# Reading a minibinder's interface with EntH

A glutamate on a helix near the N-terminus of EntH, a proofreading thioesterase from Actinomycetota, met both a strand and a helix of an 81-residue minibinder. The structures and binding effects described here all came from model predictions, and experiments might show something different.

Target sequence: MSDDQRGTTPIDVQEYIASMPQGMGGLNEKMGVELVEVSAERVVATMPVEGNTQPYGLLHGGASVVLAETLGSIGSALHAHPDRVAVGVDINATHHRAATGGTVTGVATPAHLGRTSATWEVVITDERGKRVCTSRITCSLVPRERLGF

Starting binder: GKKMRVSLMAKDPNGNIYVVTAEIDVEAGLSDEELLELMFERLKEKYPEEFGNMTLEEAKDIVDVVNVDSERVIHKPRRRR

Co-folded model of the target and the binder:
């Protein structure tokens, strides 16, 4: 049952971030998204509730969507490397539980890793492990030369 | 001095991804081949069990090397699949 684990060796997170022109990117930096684990089959990050609240002080549902988008995009890009790059196509989210403080954790795992598309399921939980959000993100995988890079 | 960030990303047959990055003085004037060699040595230093016995010619089939800041390709795998 662990045969597939050989393809899931975690990447050094700091090396991964350093390899990106903008690191985590301006939005993730503003929101305090911190990458915890990166591999071809699992991506994990955290995000604080503070600074990411909707007007009544709960975690903004849109903030959860940003976290989910980030995780699925990273996973898709790693899957597609080196021949293809990932471009986001759609995302959905269902918000089950309010998060009132502390830190939420997002975990992305693949639903479909194809040659031309990848879909990731993302579960976001609060510090007690309760499910806050369920998301699905799909990326199109396009040849690297098609984007001019 | 003025620095550039260079990254090497390798993907093995099992799908494992390995990444090394470095800040390199632009004034050193390294060629693309010299940059590839430098980054491959860093890969071997960081992952000696995985890559320590690999030759540069073998590495050219599985590594992608880029200038991170400009996104210019320094080396791409000869067998891109």
């Amino acid at each position: 049952m662990s045969d597939d684990q050989r393809g899931t060796t975690p990447i050094d997170v700091q090396e991964y971030i350093a390899s990106m022109p903008q690191g985590m990117g301006g939005l993730n930096e503003k929101m305090g998204v911190e990458l915890v684990e990166v591999s071809a089959e699992r991506v994990v990050a955290t995000m604080p509730v503070e600074g990411n609240t909707q007007p009544y002080g709960l975690l903004h549902g849109g903030a959860s969507v940003v976290l989910a988008e980030t995780l699925g995009s990273i996973g898709s890009a790693l899957h597609a490397h080196p021949d293809r790059v990932a471009v986001g196509v759609d995302i959905n989210a269902t918000h089950h539980r309010a998060a009132t403080g502390g830190t939420v954790t997002g975990v992305a795992t693949p639903a479909h890793l194809g040659r031309t598309s990848a879909t990731w399921e993302v579960v976001i939980t609060d510090e007690r492990g309760k499910r806050v959000c369920t998301s699905r993100i799909t990326c199109s995988l396009v040849p690297r030369e098609r984007l001019g890079f | 001095g003025k620095k550039m960030r260079v990254s090497l990303m390798a993907k093995d047959p099992n799908g494992n991804i390995y990444v090394v990055t470095a800040e390199i003085d632009v004034e050193a004037g390294l060629s693309d081949e010299e940059l590839l060699e430098l980054m491959f040595e860093r890969l071997k230093e960081k992952y000696p069990e995985e890559f320590g016995n690999m030759t540069l010619e073998e590495a050219k089939d599985i590594v992608d090397v880029v200038n991170v800041d400009s996104e210019r390709v320094i080396h791409k795998p000869r067998r891109r699949r």

That glutamate, target E15, touched binder V19 and T21 on strand 2 and K46 on helix 1. The binder's sheet also reached a second target patch around L78 and H81. Each trial was compared with the reference, meaning the best design up to that point, and mutations were carried forward only where stated. Below, residues belong to the binder unless marked as the target's.

## Strand 2 and the tail

Trial 1 made V19Y, replacing a valine that rested against target I11 and E15. Computed binding went down. The tyrosine reached further, to target Y16, S19 and L78, but K11 lost its hydrogen bonds to the backbone of target L78, H79 and H81. The ring may have shifted the sheet, costing more than its new contacts repaid.

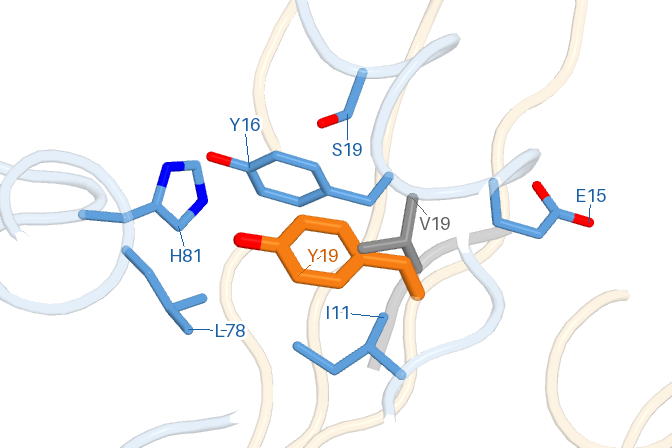
V19Y beside target I11, E15, Y16 and L78, with the old side chain gray, the new one orange and target residues blue. Throughout, dashed lines are the polar contacts of just the one model drawn; some don't hold up in repeat predictions, and the text doesn't count them.

In trial 2, P77L changed a proline in the C-terminal tail that only grazed target P82. It was predicted to weaken binding. Leucine made fuller contact with target P82, so the contacts did not explain the loss.

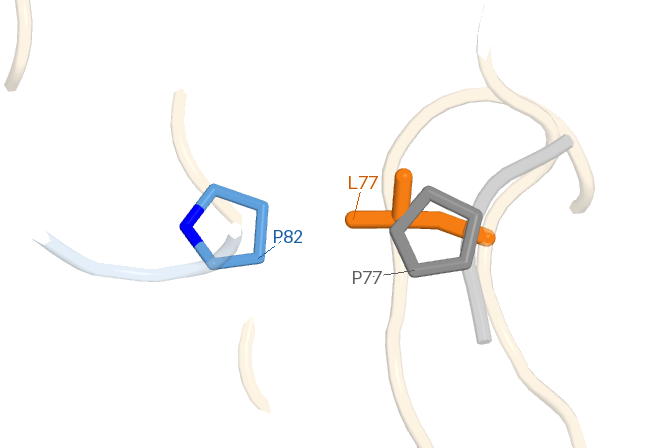
P77L next to target P82.

Trial 3 introduced T21L. The threonine had hydrogen-bonded to target E15 through both backbone and side chain, and lay against target A18 and S19. The result was a large predicted loss. Leucine touched the same residues without those bonds, and R5 lost its bonds to the backbone of target A18 and P21. A small polar side chain probably suited this close approach to the helix.

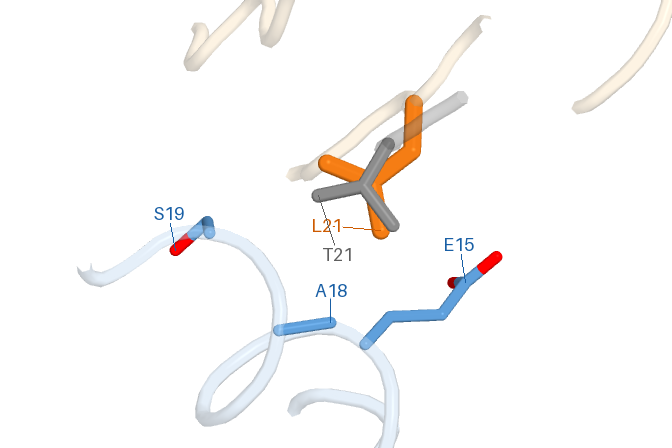
T21L against target E15, A18 and S19.

Trial 4 tested I17K, at a strand 2 isoleucine nestled against target I11 and L78. It was predicted to impair binding. Lysine kept both neighbours and bonded to the backbone of target L78, while K11 lost its bonds to target L78 and H79. The new charge may have competed with K11 and suited the nonpolar patch poorly.

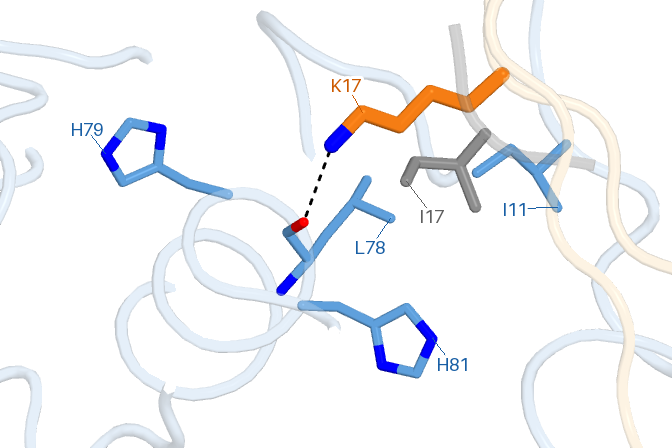
I17K among target I11, L78, H79 and H81.

## Across the three strands

Trial 5 combined K11Q, V19I and R80A. K11, on strand 1, had bonded to the backbone of target L78, H79 and H81; V19 had touched target I11 and E15; R80, in the tail, had no lasting partner. Computed binding was essentially unchanged. Glutamine gave up the lysine's bonds, isoleucine added target Y16, and alanine stayed unengaged. A loss and a gain may have cancelled, though the trial could not separate them.

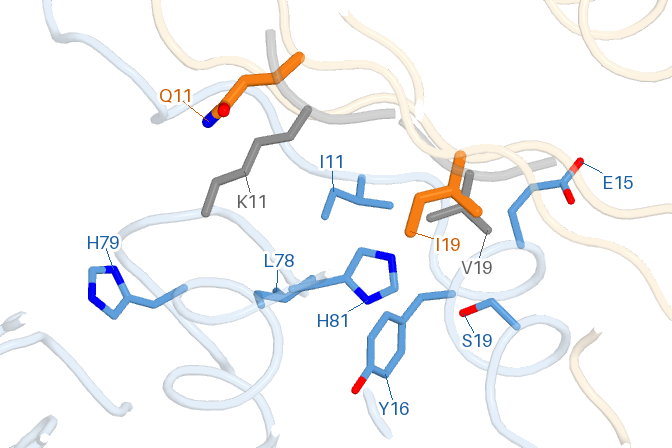
V19I and K11Q with target I11, E15, Y16, L78, H79 and H81.

Trial 6 made D64T on strand 3, where aspartate leaned on target H81. Computed binding went up, and this design became the reference. Threonine touched the same histidine, so no new contact explained the gain. Perhaps a neutral side chain was easier to shield from water than a carboxylate.

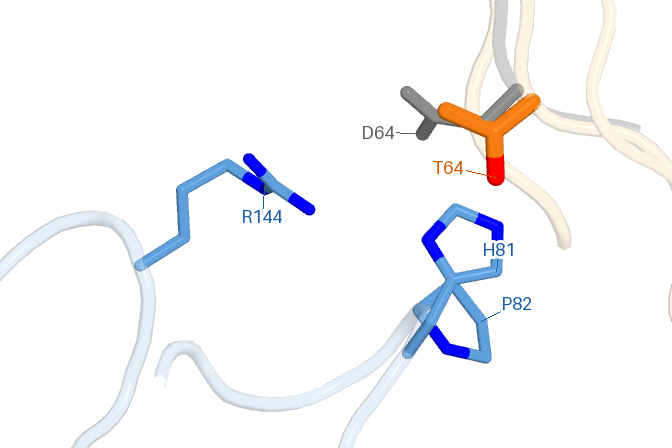
D64T near target H81, P82 and R144.

Trial 7 brought together R5F and S7Q on strand 1 and V68R in a loop. R5 had bonded to the backbone of target A18 and P21, S7 had touched target S19, and V68 had covered target S19, M20 and P21. Computed binding fell sharply. The binder could no longer be placed reliably, leaving no new contacts to interpret. Crowding around target S19 was plausible, but no single mutation could be blamed.

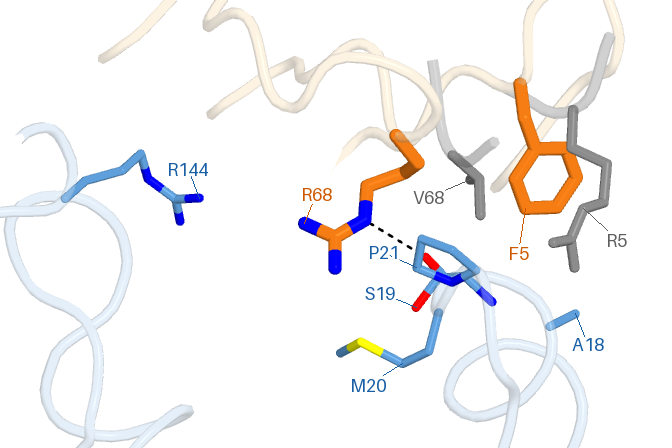
V68R and R5F with target A18, S19, M20 and P21.

In trial 8, the mutations were R5Y, V19F and V20K. R5 had bonded to the target backbone, V19 had met target I11 and E15, and V20 had only brushed that glutamate. Together they were predicted to weaken binding. K20 formed a salt bridge with target E15 and F19 added target Y16, S19 and L78, but Y5 disengaged and K11 lost its backbone bonds. The resemblance to V19Y suggested that a ring at position 19 disturbed K11.

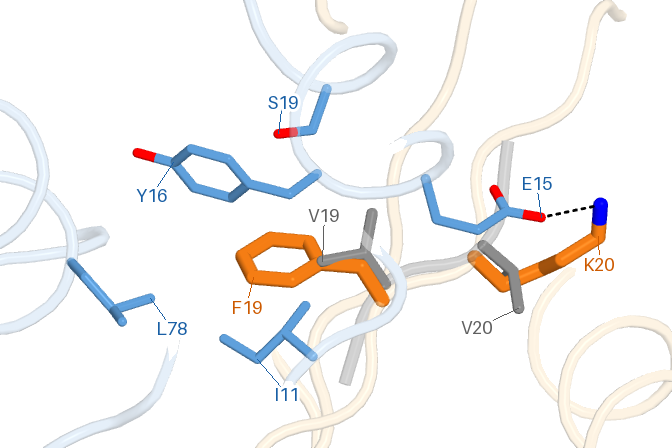
V19F and V20K beside target I11, E15, Y16, S19 and L78.

## Strand 2 and helix 1

Trial 9 joined I17V, K46N and N67D. I17 had touched target I11 and L78, K46 had formed salt bridges with target D12 and E15, and N67 on strand 3 had no regular partner. The outcome was a predicted loss. Valine kept the isoleucine's neighbours and D67 remained free, but N46 only skimmed target E15. The missing salt bridges were a likely cause, though not an isolated one.

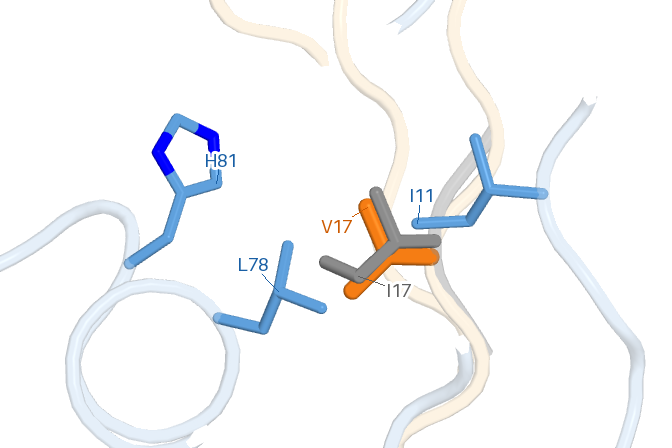
I17V with target I11, L78 and H81.

Trial 10 altered strand 2 with I17R, V19F and T21S, where the old residues together had contacted target I11, E15, A18 and L78. It was predicted to impair binding severely. Serine still bonded to target E15, and phenylalanine spread as far as target H81. Arginine left target I11 and bonded to the backbone of target L78 and H81, while K11 lost its bonds to target L78 and H79. Charge at 17 and bulk at 19 may have compounded each other.

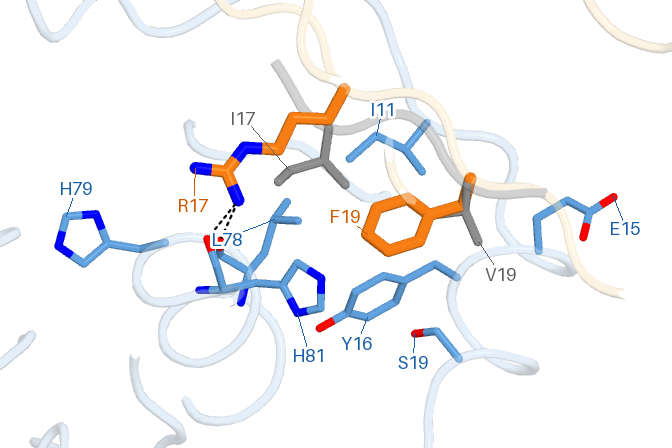
V19F and I17R among target I11, E15, Y16, L78 and H81.

Trial 11 combined V19I with E45S on helix 1 and D69Q in a loop. Of the old residues, only V19 had held steady contacts, with target I11 and E15. The set was predicted to strengthen binding and was carried into the new reference. Isoleucine added target Y16, T21 regained its side-chain bond to target E15, and K11 kept its bonds, although R5 lost its bond to target P21. A modest enlargement at 19 may have filled space without displacing the sheet, but removing two negative charges could also have helped.

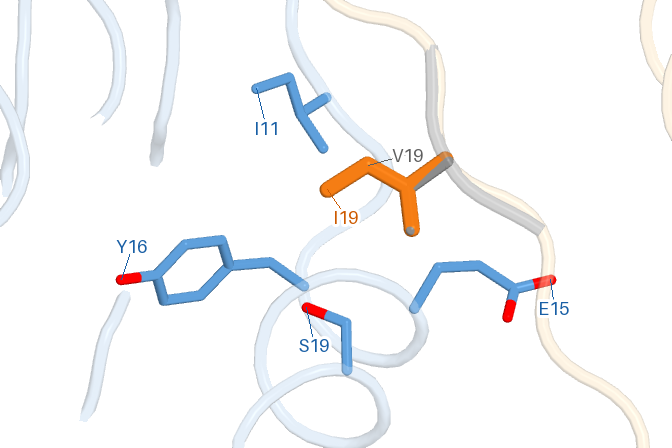
V19I against target I11, E15, Y16 and S19.

Trial 12 made I19R, replacing the isoleucine that now lay against target I11, E15 and Y16. A large predicted loss followed, with no dependable placement of the binder. Despite the nearby glutamate, this largely nonpolar spot probably could not accommodate a long, charged side chain.

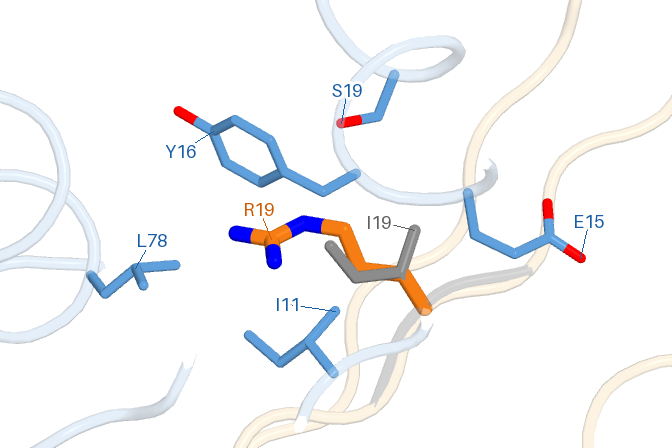
I19R laid onto the earlier design's pose, near target I11, E15, Y16 and L78.

In trial 13, K46E reversed the charge of the lysine paired with target D12 and E15. Computed binding went down. The salt bridges disappeared and the new glutamate sat close to target E15, suggesting that repulsion had replaced attraction.

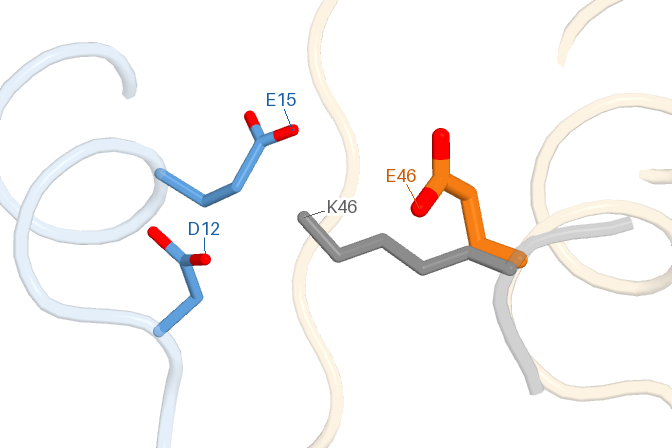
K46E facing target D12 and E15.

## The sheet along the target's N-terminal segment

Trial 14 introduced R5Y, I17M and Y18Q. R5 had rested on target A18, I17 on target I11 and L78, and Y18, also on strand 2, on target T9. Computed binding dropped steeply. Y5 found no stable partner, methionine exchanged target L78 for H81, and Q18 only grazed target T9 and P10. K11 also lost its backbone bonds, so the damage may have been spread over several positions.

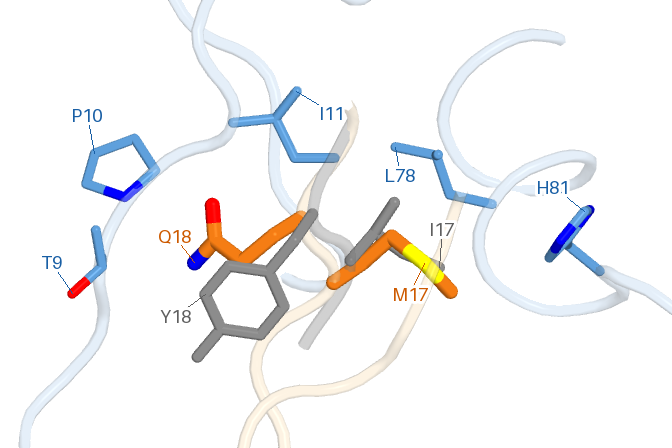
I17M and Y18Q with target T9, P10, I11, L78 and H81.

Trial 15 tested I17Y alone, at the contact with target I11 and L78. It was predicted to weaken binding. Tyrosine kept both neighbours, reached target A40 and bonded to the backbone of target L78, while K11 lost its own bond there. As with lysine and arginine, a hydrogen-bond donor at 17 seemed to compete with K11.

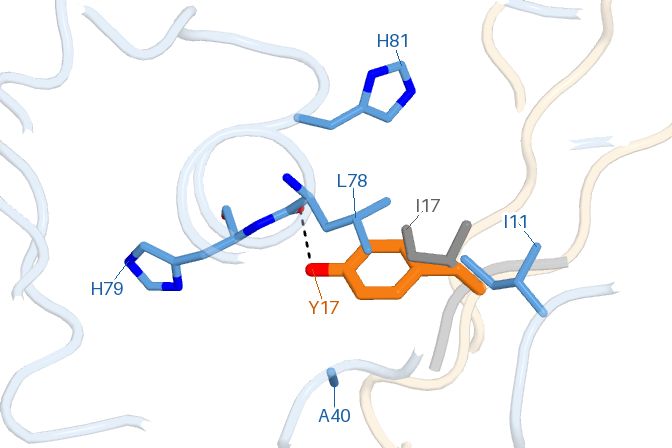
I17Y among target I11, A40, L78, H79 and H81.

Trial 16 made N16D on strand 2, where asparagine had bonded to the backbone of target G7 and T9. Computed binding held about level. Aspartate lost those bonds and settled against target T8, suggesting that this target loop tolerated more than one arrangement.

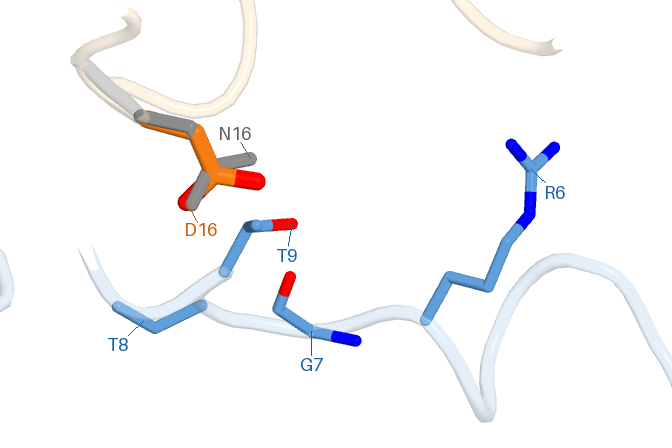
N16D beside target R6, G7, T8 and T9.

In trial 17, S7N enlarged the serine that sat against target S19. The mutation was predicted to impair binding greatly. Asparagine added a bond to the backbone of target S19, but R5 moved from target A18 to the backbone of target M20, and V68 lost contact with that methionine. Space here was probably too tight for the larger side chain, whatever the new bond offered.

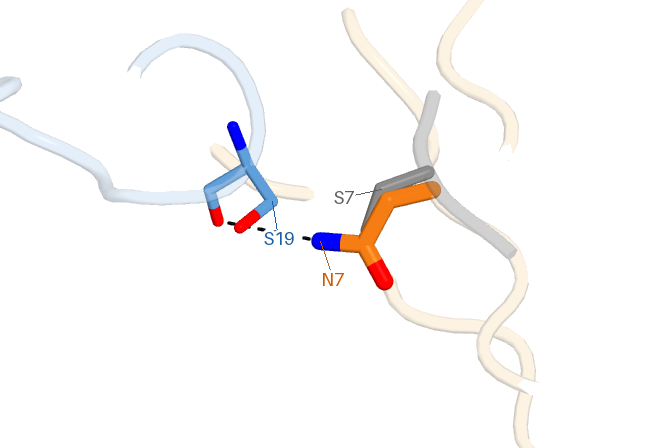
S7N next to target S19.

## The rim near the target's C-terminus

Trial 18 combined V20Y, K46Q and the loop mutation E71R. V20 had lightly touched target E15, K46 had paired with target D12 and E15, and E71 had lain against target P21. The predicted loss was large. Y20 remained marginal, Q46 disengaged, and R71 moved to target F149; R5 and T21 also lost contact with target A18 and S19, respectively. Losing the salt bridges probably contributed, as with the other replacements of K46, but its share was unknown.

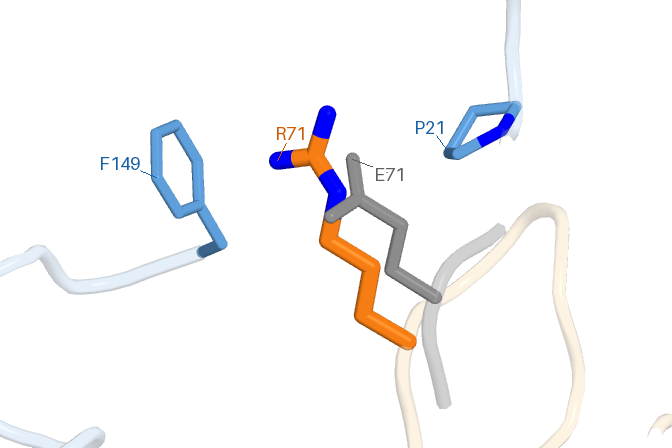
E71R with target P21 and F149.

Trial 19 made K76R in the tail, where lysine had formed a salt bridge with target E145. There was no clear change in computed binding. Arginine lost the bridge and merely brushed target R144, which suggested that this peripheral pairing contributed little.

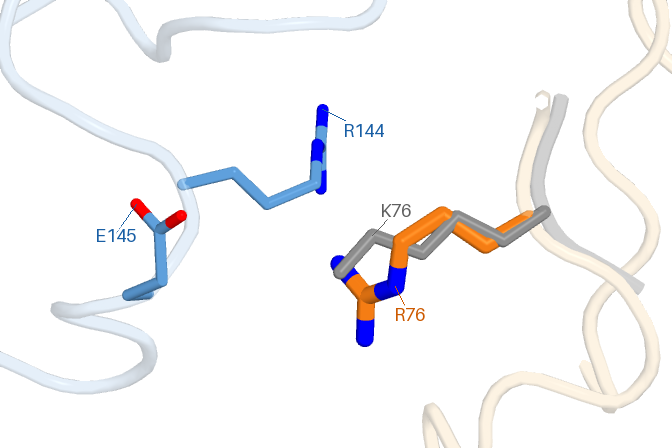
K76R near target R144 and E145.

## The interface as a whole

The best design was the reference from trial 11. It carried V19I, E45S, D64T and D69Q, and was predicted to bind better than the starting binder, with a confidently modelled interface.

Final binder: GKKMRVSLMAKDPNGNIYIVTAEIDVEAGLSDEELLELMFERLKSKYPEEFGNMTLEEAKDIVTVVNVQSERVIHKPRRRR

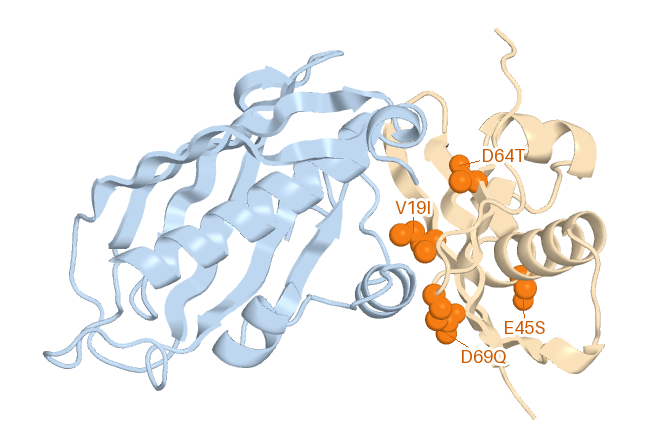
The final complex, with the target pale blue, the binder pale orange and side chains that differ from the start as orange spheres.

The predictions favored medium-sized aliphatic side chains at binder positions 17 and 19, against target I11, Y16 and L78. The best design had isoleucine at both, although V19I was never tested alone. Around that core, they favored threonine at 21 to hydrogen-bond with target E15, lysine at 46 to pair with target D12 and E15, a small serine at 7 against target S19, and threonine over aspartate at 64 beside target H81. K11's bonds to the target backbone often broke in poorer designs, although one combination lost them at no net predicted cost. Positions 16 and 76 tolerated the similarly shaped replacements tried.

The predictions disfavored rings or positive charges at 17 and 19, larger side chains at 7 and 21, leucine in place of proline at 77, and an acid at 46. Above all, they did not reward added contacts that came at the expense of those the sheet already made.